# Shaping a minibinder against ribosome-binding factor A

The target was ribosome-binding factor A from a Vulcanimicrobiota bacterium, a protein whose family helps the small ribosomal subunit mature. The binder was an 80-residue helical miniprotein.

Target sequence: MKAQRLARIDHEIQRILSILITQELKDPRLGFTTVTRAEVTDDLRFCKVHVSVIGDRHAARQTLDALENAKGFLRGELGHRIDLRYTPELLFEEDRSVERAIELARTMREDAMRRAPAPPVEESQDARTNEDG

Starting binder sequence: SEREELALQFLAALYIQAEVLGGLSHREILEFQARHAGREQARRALEALIEFVREFSDDPDDQEYARVARERLEELEREQ

The predicted pose of the binder on its target:
């Protein structure tokens, strides 16, 4: 599959799901939910949907539970709107990158008051891989 | 502070949504993002955003979100 075509499919799924979650779901557990990224597999069978939730970890858990409960409905509606022969199955995953960026900015602000070593420029890949147990 | 974190999370979400959807006004993006928020959750987020922008930002887009947030807060109070 060409990388450009997959990127267009990713963006289209992200847009469609953003609209569906906001306008078609009525679950109060959704709160401030943002679809931050979609990543479809090369064979178009699965799509990892990254979701950011404003609030504490309880709010994040509730939102992800609501999305999992609505997974079949969302996949069905996606199938009606996207031009694919097979509609990918949705895999929802919490995106904590916004929360981490905020934490890093706070740390840098504190360092500006008391000089500290600069963070590594390309450490994010390795650090993310080992961050959660 | 916790209110600063809430404001930053809300602003980040607004900017992501504006990029993904495209062509929407600041008001449309803010209303879209808060569609499912409970009244108390929405009030807290809107207040945090307004306070943060007043204290820390001269960015025109942040300022416009703050103006719209004030209008939305007034609407929430009338819905009582």
């Amino acid at each position: 599959m060409k990388a450009q075509r997959l990127a267009r499919i990713d963006h289209e799924i992200q847009r469609i799901l953003s609209i569906l979650i906001t306008q078609e779901l009525k679950d109060p557990r959704l709160g401030f939910t943002t679809v931050t990224r979609a990543e479809v597999t090369d064979d178009l069978r699965f799509c990892k949907v990254h979701v950011s939730v404003i609030g504490d970890r309880h709010a994040a858990r509730q939102t992800l539970d609501a999305l999992e409960n609505a997974k079949g409905f969302l996949r069905g509606e996606l199938g009606h709107r996207i031009d694919l022969r097979y509609t990918p199955e949705l895999l929802f995953e919490e995106d904590r990158s916004v929360e981490r960026a905020i934490e890093l900015a706070r740390t840098m602000r504190e360092d500006a008051m008391r000089r500290a070593p600069a963070p590594p420029v390309e450490e994010s890949q390795d650090a993310r891989t080992n961050e959660d147990g | 502070s916790e209110r600063e974190e809430l404001a930053l999370q809300f602003l980040a979400a607004l900017y992501i949504q504006a990029e993904v959807l495209g062509g929407l006004s600041h008001r449309e993006i803010l209303e879209f993002q808060a569609r499912h928020a409970g009244r108390e959750q929405a009030r807290r987020a809107l207040e945090a955003l307004i306070e943060f922008v007043r204290e820390f930002s001269d960015d025109p887009d942040d300022q416009e979100y703050a103006r719209v947030a004030r209008e939305r807060l007034e609407e929430l109070e009338r819905e009582q």

The site included a target helix running through Gln14 to Gln23, a loop bearing Leu30, Gly31 and Phe32, and strands carrying Thr33 to Thr36 and Ser52, with Ile54 just beyond. Another helix supplied Val98, Ile102 and Arg106. All complexes described here were modeled, so structures and binding outcomes alike were computed rather than measured.

Mutations were always made in the binder, and each trial was built on and compared with the best design so far.

## The strand surface and the helix beside it

The first trial changed glutamate 4 to isoleucine and isoleucine 16 to glutamate, and predicted binding was greatly reduced. Binder Glu4 had made no lasting contact, whereas Ile16 had rested against target Thr34 and Thr36. The variant could not be placed reliably on the target. Burying a carboxylate in place of a hydrocarbon is costly, which made position 16 the likelier cause.

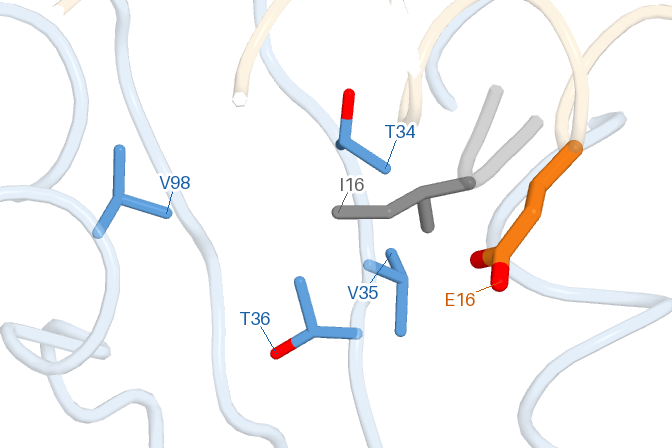
Isoleucine 16 to glutamate near target Thr34, Val35, Thr36 and Val98, with the old side chain gray, the new one orange and target residues blue. Dashes in these pictures mark polar contacts in a single prediction; the text counts only contacts that most of the models share.

Phenylalanine 32 to tyrosine, with alanine 42 to leucine, left predicted binding essentially unchanged. The binder's second-helix Phe32 had lain against target Ser18, Ile19 and Thr22; tyrosine instead touched Thr22 and Gln23, hydrogen bonding to the latter. In the third helix, Leu42 pressed on target Phe32, which alanine had only grazed. The new contacts may simply have offset the lost ones.

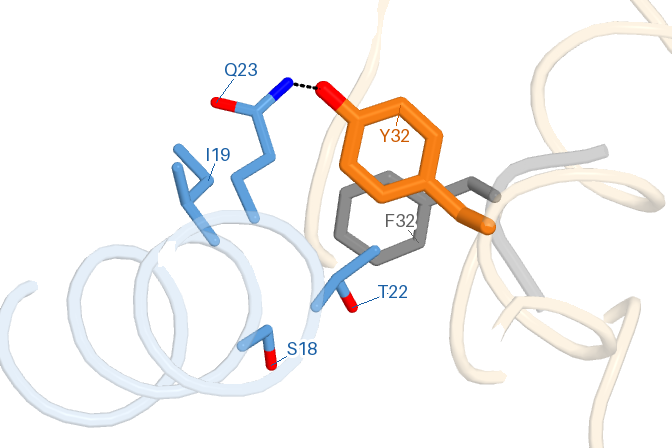
Phenylalanine 32 to tyrosine beside target Ser18, Ile19, Thr22 and Gln23.

Pairing glutamate 5 to aspartate with phenylalanine 32 to tyrosine also made no real difference to predicted binding. Binder Glu5 had brushed target Ile102 and Arg106, while aspartate formed a salt bridge with Arg106. Tyr32 again met target Thr22 and Gln23, this time without the hydrogen bond. An exposed salt bridge competes with water, which may explain the lack of gain.

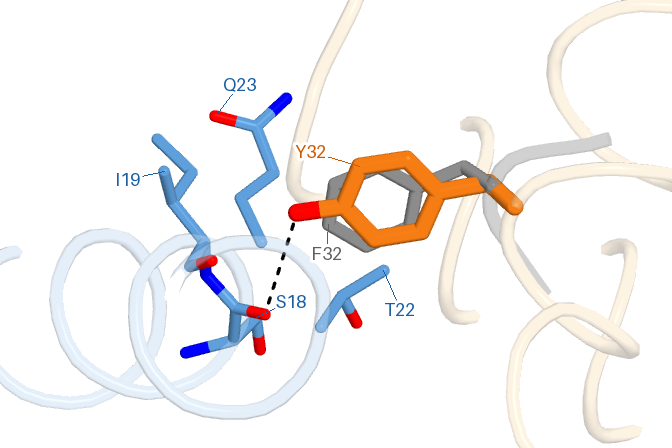
Phenylalanine 32 to tyrosine, with target Ser18, Ile19, Thr22 and Gln23 drawn.

## The target loop and the binder's first two helices

With glutamine 9 to threonine and histidine 36 to methionine, predicted binding was reduced. Binder Gln9 had spanned target Ile54 and Ile102, but the shorter threonine reached only Ile54. His36, in the loop after the binder's second helix, had hydrogen bonded to the backbone of target Ile21, Thr22 and Leu25. Methionine offered only packing, against Ile21, Thr22, Phe32 and Thr33. Either loss could have mattered.

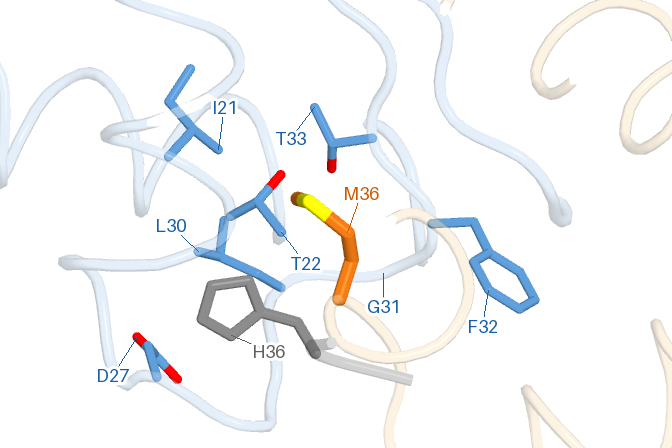
Histidine 36 to methionine among target Ile21, Thr22, Asp27, Leu30, Gly31, Phe32 and Thr33.

Leucine 21 to tyrosine and arginine 35 to aspartate together reduced predicted binding sharply. Binder Leu21 had touched target Ile19, and Arg35 had leaned on target Thr22, near the like-charged Lys26. Although reversing that charge might seem favorable, no dependable complex emerged. The tyrosine may have fitted poorly, or aspartate may have been too short to preserve the packing.

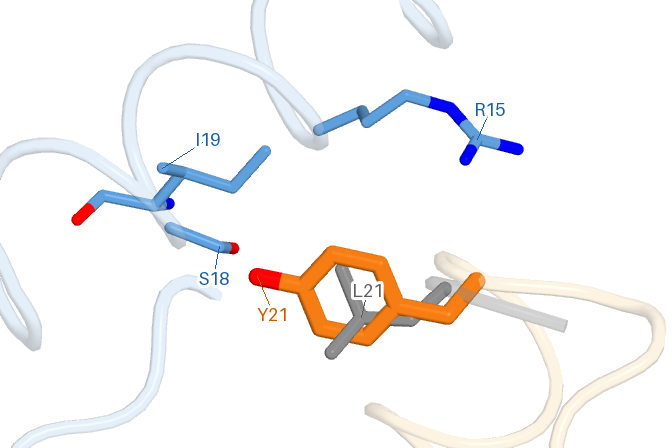
Leucine 21 to tyrosine near target Arg15, Ser18 and Ile19.

When alanine 34 to glutamine was combined with histidine 36 to glutamine, predicted binding held steady. Binder position 34 still touched target Phe32. Gln36 retained contact with target Thr22 but none of histidine's backbone hydrogen bonds. Those bonds therefore seemed dispensable here, and their loss alone was a doubtful explanation for the methionine result.

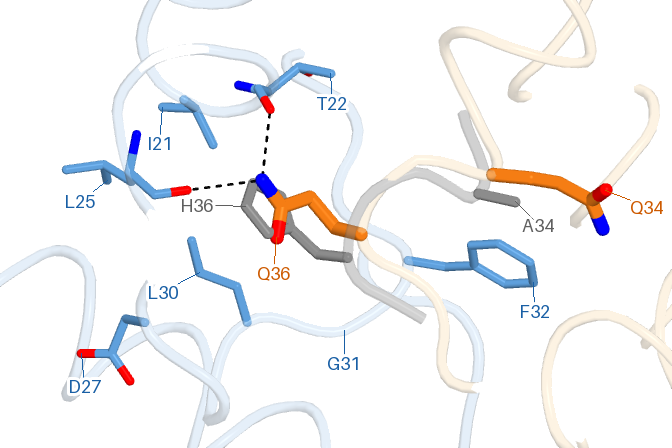
Histidine 36 to glutamine and alanine 34 to glutamine by target Ile21, Thr22, Leu25, Asp27, Leu30, Gly31 and Phe32.

## The face of the binder's first helix

Changing phenylalanine 10 to tyrosine and valine 20 to glutamine greatly reduced predicted binding. Binder Phe10 had nestled against target Phe32 and Ile54, and Val20 against target Gln14 and Arg15. The variant's position on the target was uncertain. Both mutations put polar groups into nonpolar side-chain contacts, a plausible cost that could not be assigned to either alone.

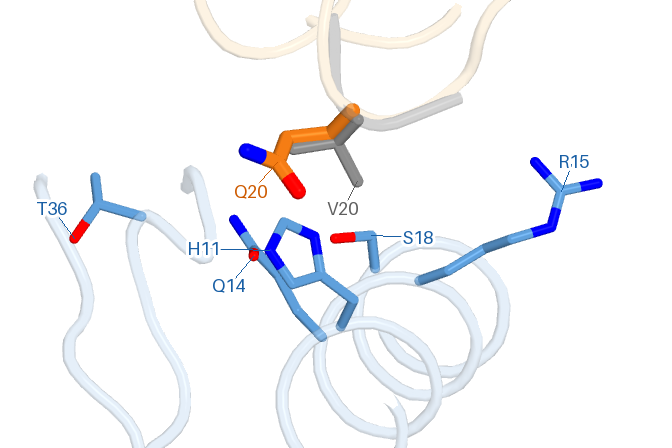
Valine 20 to glutamine, with the variant overlaid on the earlier design's pose, near target His11, Gln14, Arg15, Ser18 and Thr36.

Predicted binding was unchanged by leucine 8 to isoleucine and valine 20 to isoleucine. Binder Ile8 kept the contact with target Ile102, while Ile20 kept target Gln14 and Arg15 and added His11. Preserving branched hydrocarbon side chains was apparently enough, and the extra reach brought no evident benefit.

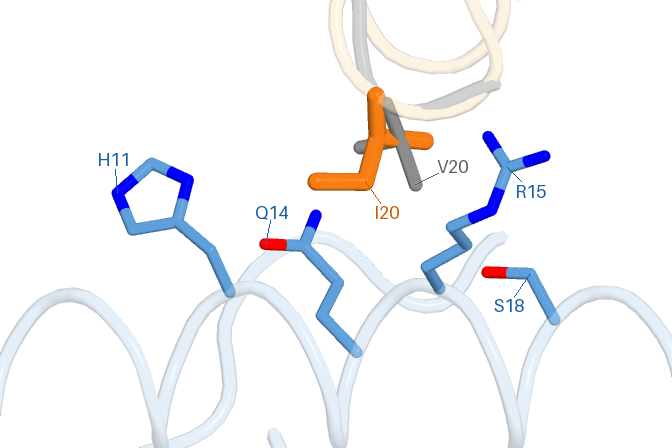
Valine 20 to isoleucine, with the old binder overlaid on the new pose, near target His11, Gln14, Arg15 and Ser18.

## Around the binder's second helix

Glutamine 33 to aspartate, made with histidine 36 to glutamine, left predicted binding about level. Binder Gln33 had hydrogen bonded to target Thr34, whereas aspartate only skimmed target Phe32. The binder shifted, and Gln36 hydrogen bonded to target Thr22 and the Thr33 backbone. Binder Ala34 and Arg35 lost their contacts, so gains and losses may have balanced.

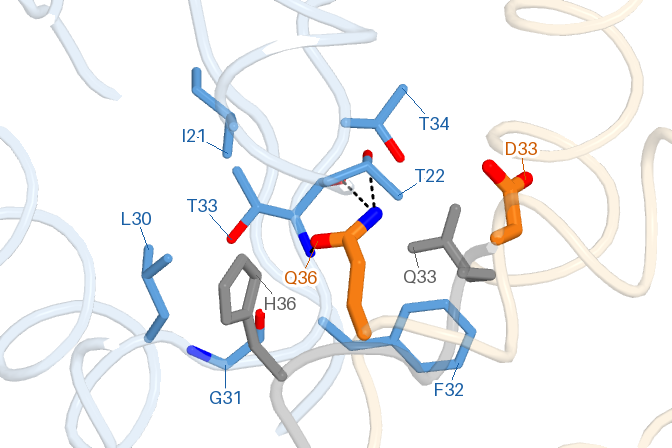
Histidine 36 to glutamine and glutamine 33 to aspartate near target Ile21, Thr22 and Leu30 through Thr34.

The trial of phenylalanine 32 to tryptophan with alanine 34 to arginine gave reduced predicted binding. Binder Trp32 touched target Ile19, Thr22 and Gln23, giving up Ser18. Arg34 found no steady partner, and target Phe32 lost contact with both that position and binder Phe10. Poorer coverage of this target ring, or tryptophan's bulk, could have been responsible.

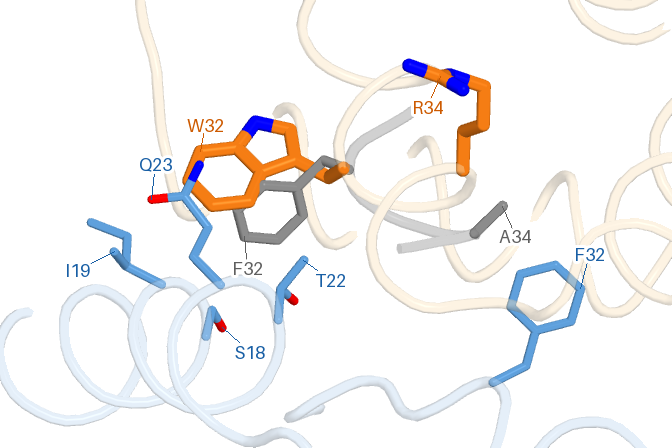
Phenylalanine 32 to tryptophan and alanine 34 to arginine beside target Ser18, Ile19, Thr22, Gln23 and Phe32.

Alanine 34 to leucine and histidine 36 to asparagine improved predicted binding. Binder Leu34 offered target Phe32 a larger nonpolar surface than alanine had, although binder Phe10 lost touch with that ring. Asn36 kept hydrogen bonds to the backbone of target Ile21 and Thr22 and packed against Gly31. A compact amide suits exposed backbone, but neither mutation was tested alone. Both were carried forward.

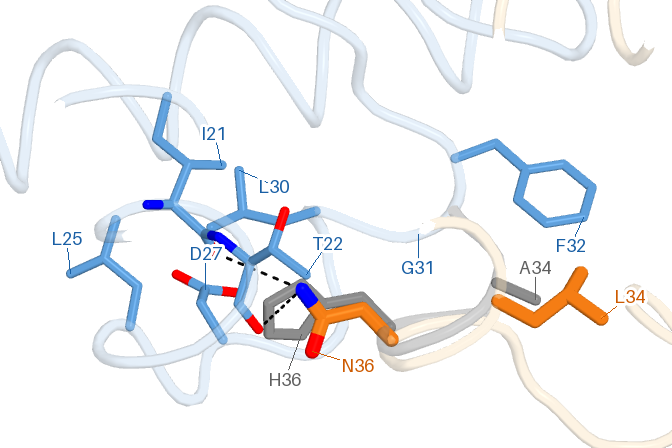
Histidine 36 to asparagine and alanine 34 to leucine near target Ile21, Thr22, Leu25, Asp27, Leu30, Gly31 and Phe32.

On this background, glutamate 5 to aspartate and phenylalanine 32 to tryptophan reduced predicted binding. Binder Glu5 already had a salt bridge to target Arg106 here; aspartate kept it and the Ile102 contact, with less packing on Arg106. Trp32 touched the same target residues as phenylalanine: Ile19, Thr22 and Gln23. These contacts explained little, though tryptophan's presence in a second setback cast suspicion on its size.

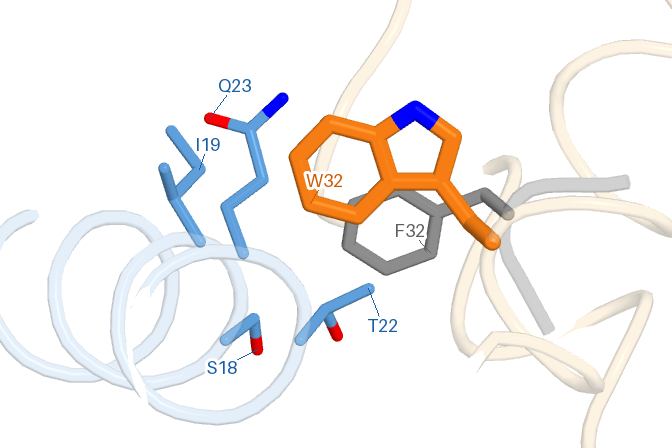
Phenylalanine 32 to tryptophan against target Ser18, Ile19, Thr22 and Gln23.

## Along the first helix and its neighbors

Predicted binding improved with alanine 13 to histidine and glutamine 33 to glycine. Binder Ala13 had touched only target Thr34. Histidine reached Thr34, Ser52 and Ile54, hydrogen bonding to both hydroxyl-bearing residues, while Gly33 gave up glutamine's bond to Thr34. As the binder shifted, its Gln17 also bonded to Thr34 and Phe10 regained target Phe32, though some contacts elsewhere lapsed. Histidine's polar ring seemed well matched to this mixed surface, and glycine may have made room. Both were retained.

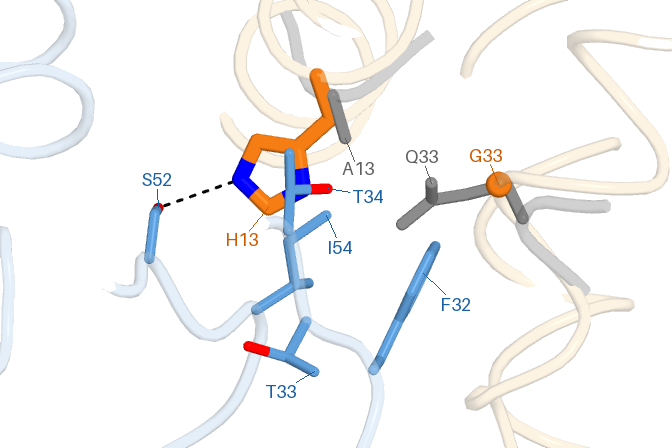
Alanine 13 to histidine and glutamine 33 to glycine near target Phe32, Thr33, Thr34, Ser52 and Ile54.

After serine 1 to asparagine and glutamate 2 to alanine, predicted binding was reduced. Binder Ser1 had grazed target Arg106 and Glu110, asparagine grazed only Arg106, and position 2 had no steady partner either way. Farther off, binder Phe10 lost target Phe32 while a few other contacts appeared. The local contacts did not account for the decline.

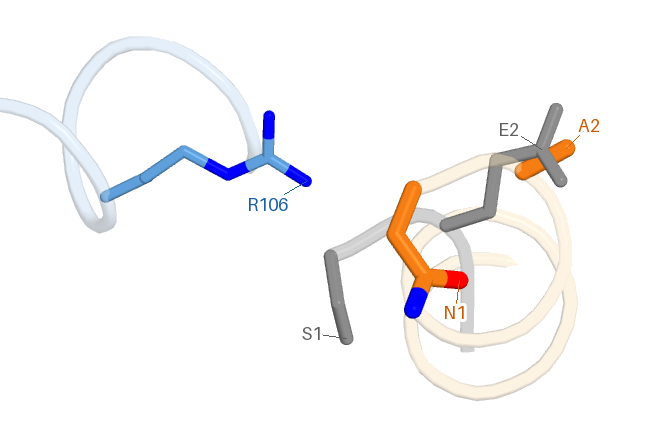
Serine 1 to asparagine and glutamate 2 to alanine near target Arg106.

Combining phenylalanine 10 to valine with arginine 35 to lysine improved predicted binding. Binder Val10 still touched target Phe32, and Lys35 still lay against target Thr22. Binder His13 now also met target Phe32, which Ala37, Gln41 and Ala45 no longer touched. Ala12 regained target Val98, and Asn36 its bond to the target Thr22 backbone. The smaller valine may have let the first helix settle differently, though lysine could have contributed. Both were kept.

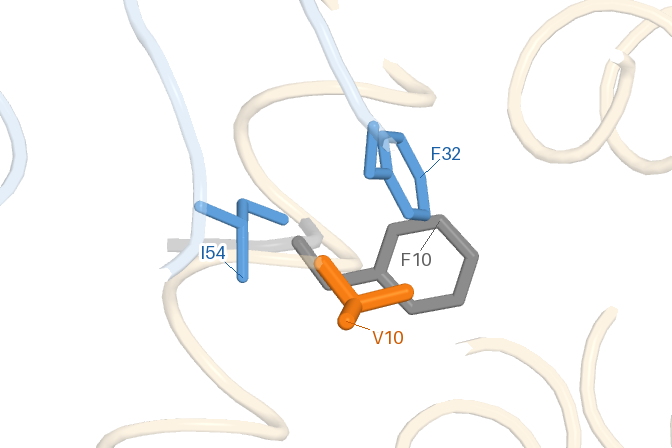
Phenylalanine 10 to valine beside target Phe32 and Ile54.

Glutamine 9 to asparagine with leucine 21 to valine caused a large reduction in predicted binding. The shorter side chains kept their target partners, Ile54 and Ile102 for Asn9 and Ile19 for Val21. However, binder Ala12 lost target Val98 and Asn36 lost its backbone bond to target Thr22, while Gln17 gained one to target Thr33. Shortening may have unsettled the fit, but the contacts scarcely explained so large a drop.

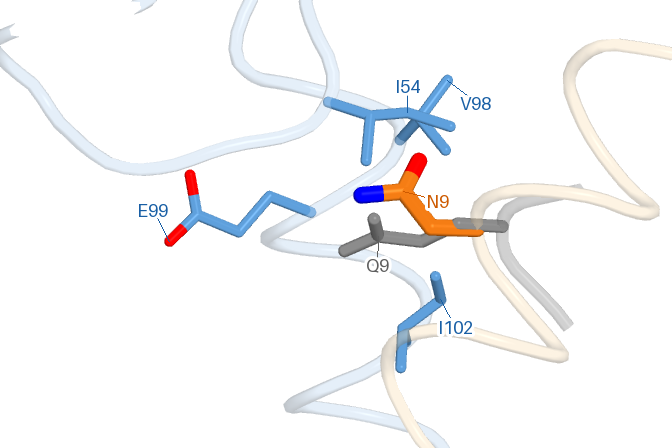
Glutamine 9 to asparagine near target Ile54, Val98, Glu99 and Ile102.

## The complete interface

The best design overall carried Val10, His13, Gly33, Leu34, Lys35 and Asn36. Its predicted binding was greatly improved over the start, and its interface was modeled with confidence.

Final binder sequence: SEREELALQVLAHLYIQAEVLGGLSHREILEFGLKNAGREQARRALEALIEFVREFSDDPDDQEYARVARERLEELEREQ

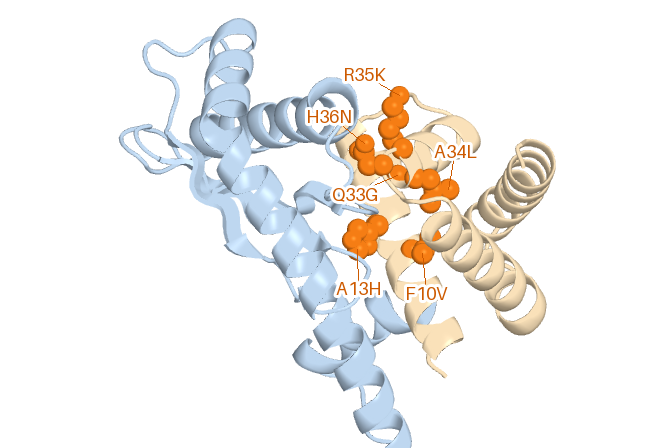
The final complex, with the target pale blue, the binder pale orange and side chains differing from the start shown as orange spheres.

## What the target wants from a binder

Mutations came in pairs, so single-position preferences remain inferences. Along the binder's first helix, the predictions favor branched nonpolar side chains at position 8 against target Ile102, at 16 against Thr34 and Thr36, at 20 against Gln14 and Arg15, and leucine at 21 against Ile19. They favor the reach of binder Gln9 across target Ile54 and Ile102, and His13 and Gln17 as hydrogen-bonding partners for target Ser52 and Thr34, with glycine at binder position 33.

Around target Phe32, the predictions favor the aliphatic binder residues Val10 and Leu34. The target helix around Thr22 suits phenylalanine or tyrosine at binder position 32 and lysine at 35, while its exposed backbone suits a compact polar residue such as binder Asn36.

The predictions argue against polar replacements at binder positions 10, 16 and 20, shortening Gln9 or resizing Leu21, and against tryptophan at 32, arginine at 34, aspartate at 35 and methionine at 36. They favor a well-fitted interface over added bulk or an isolated extra contact.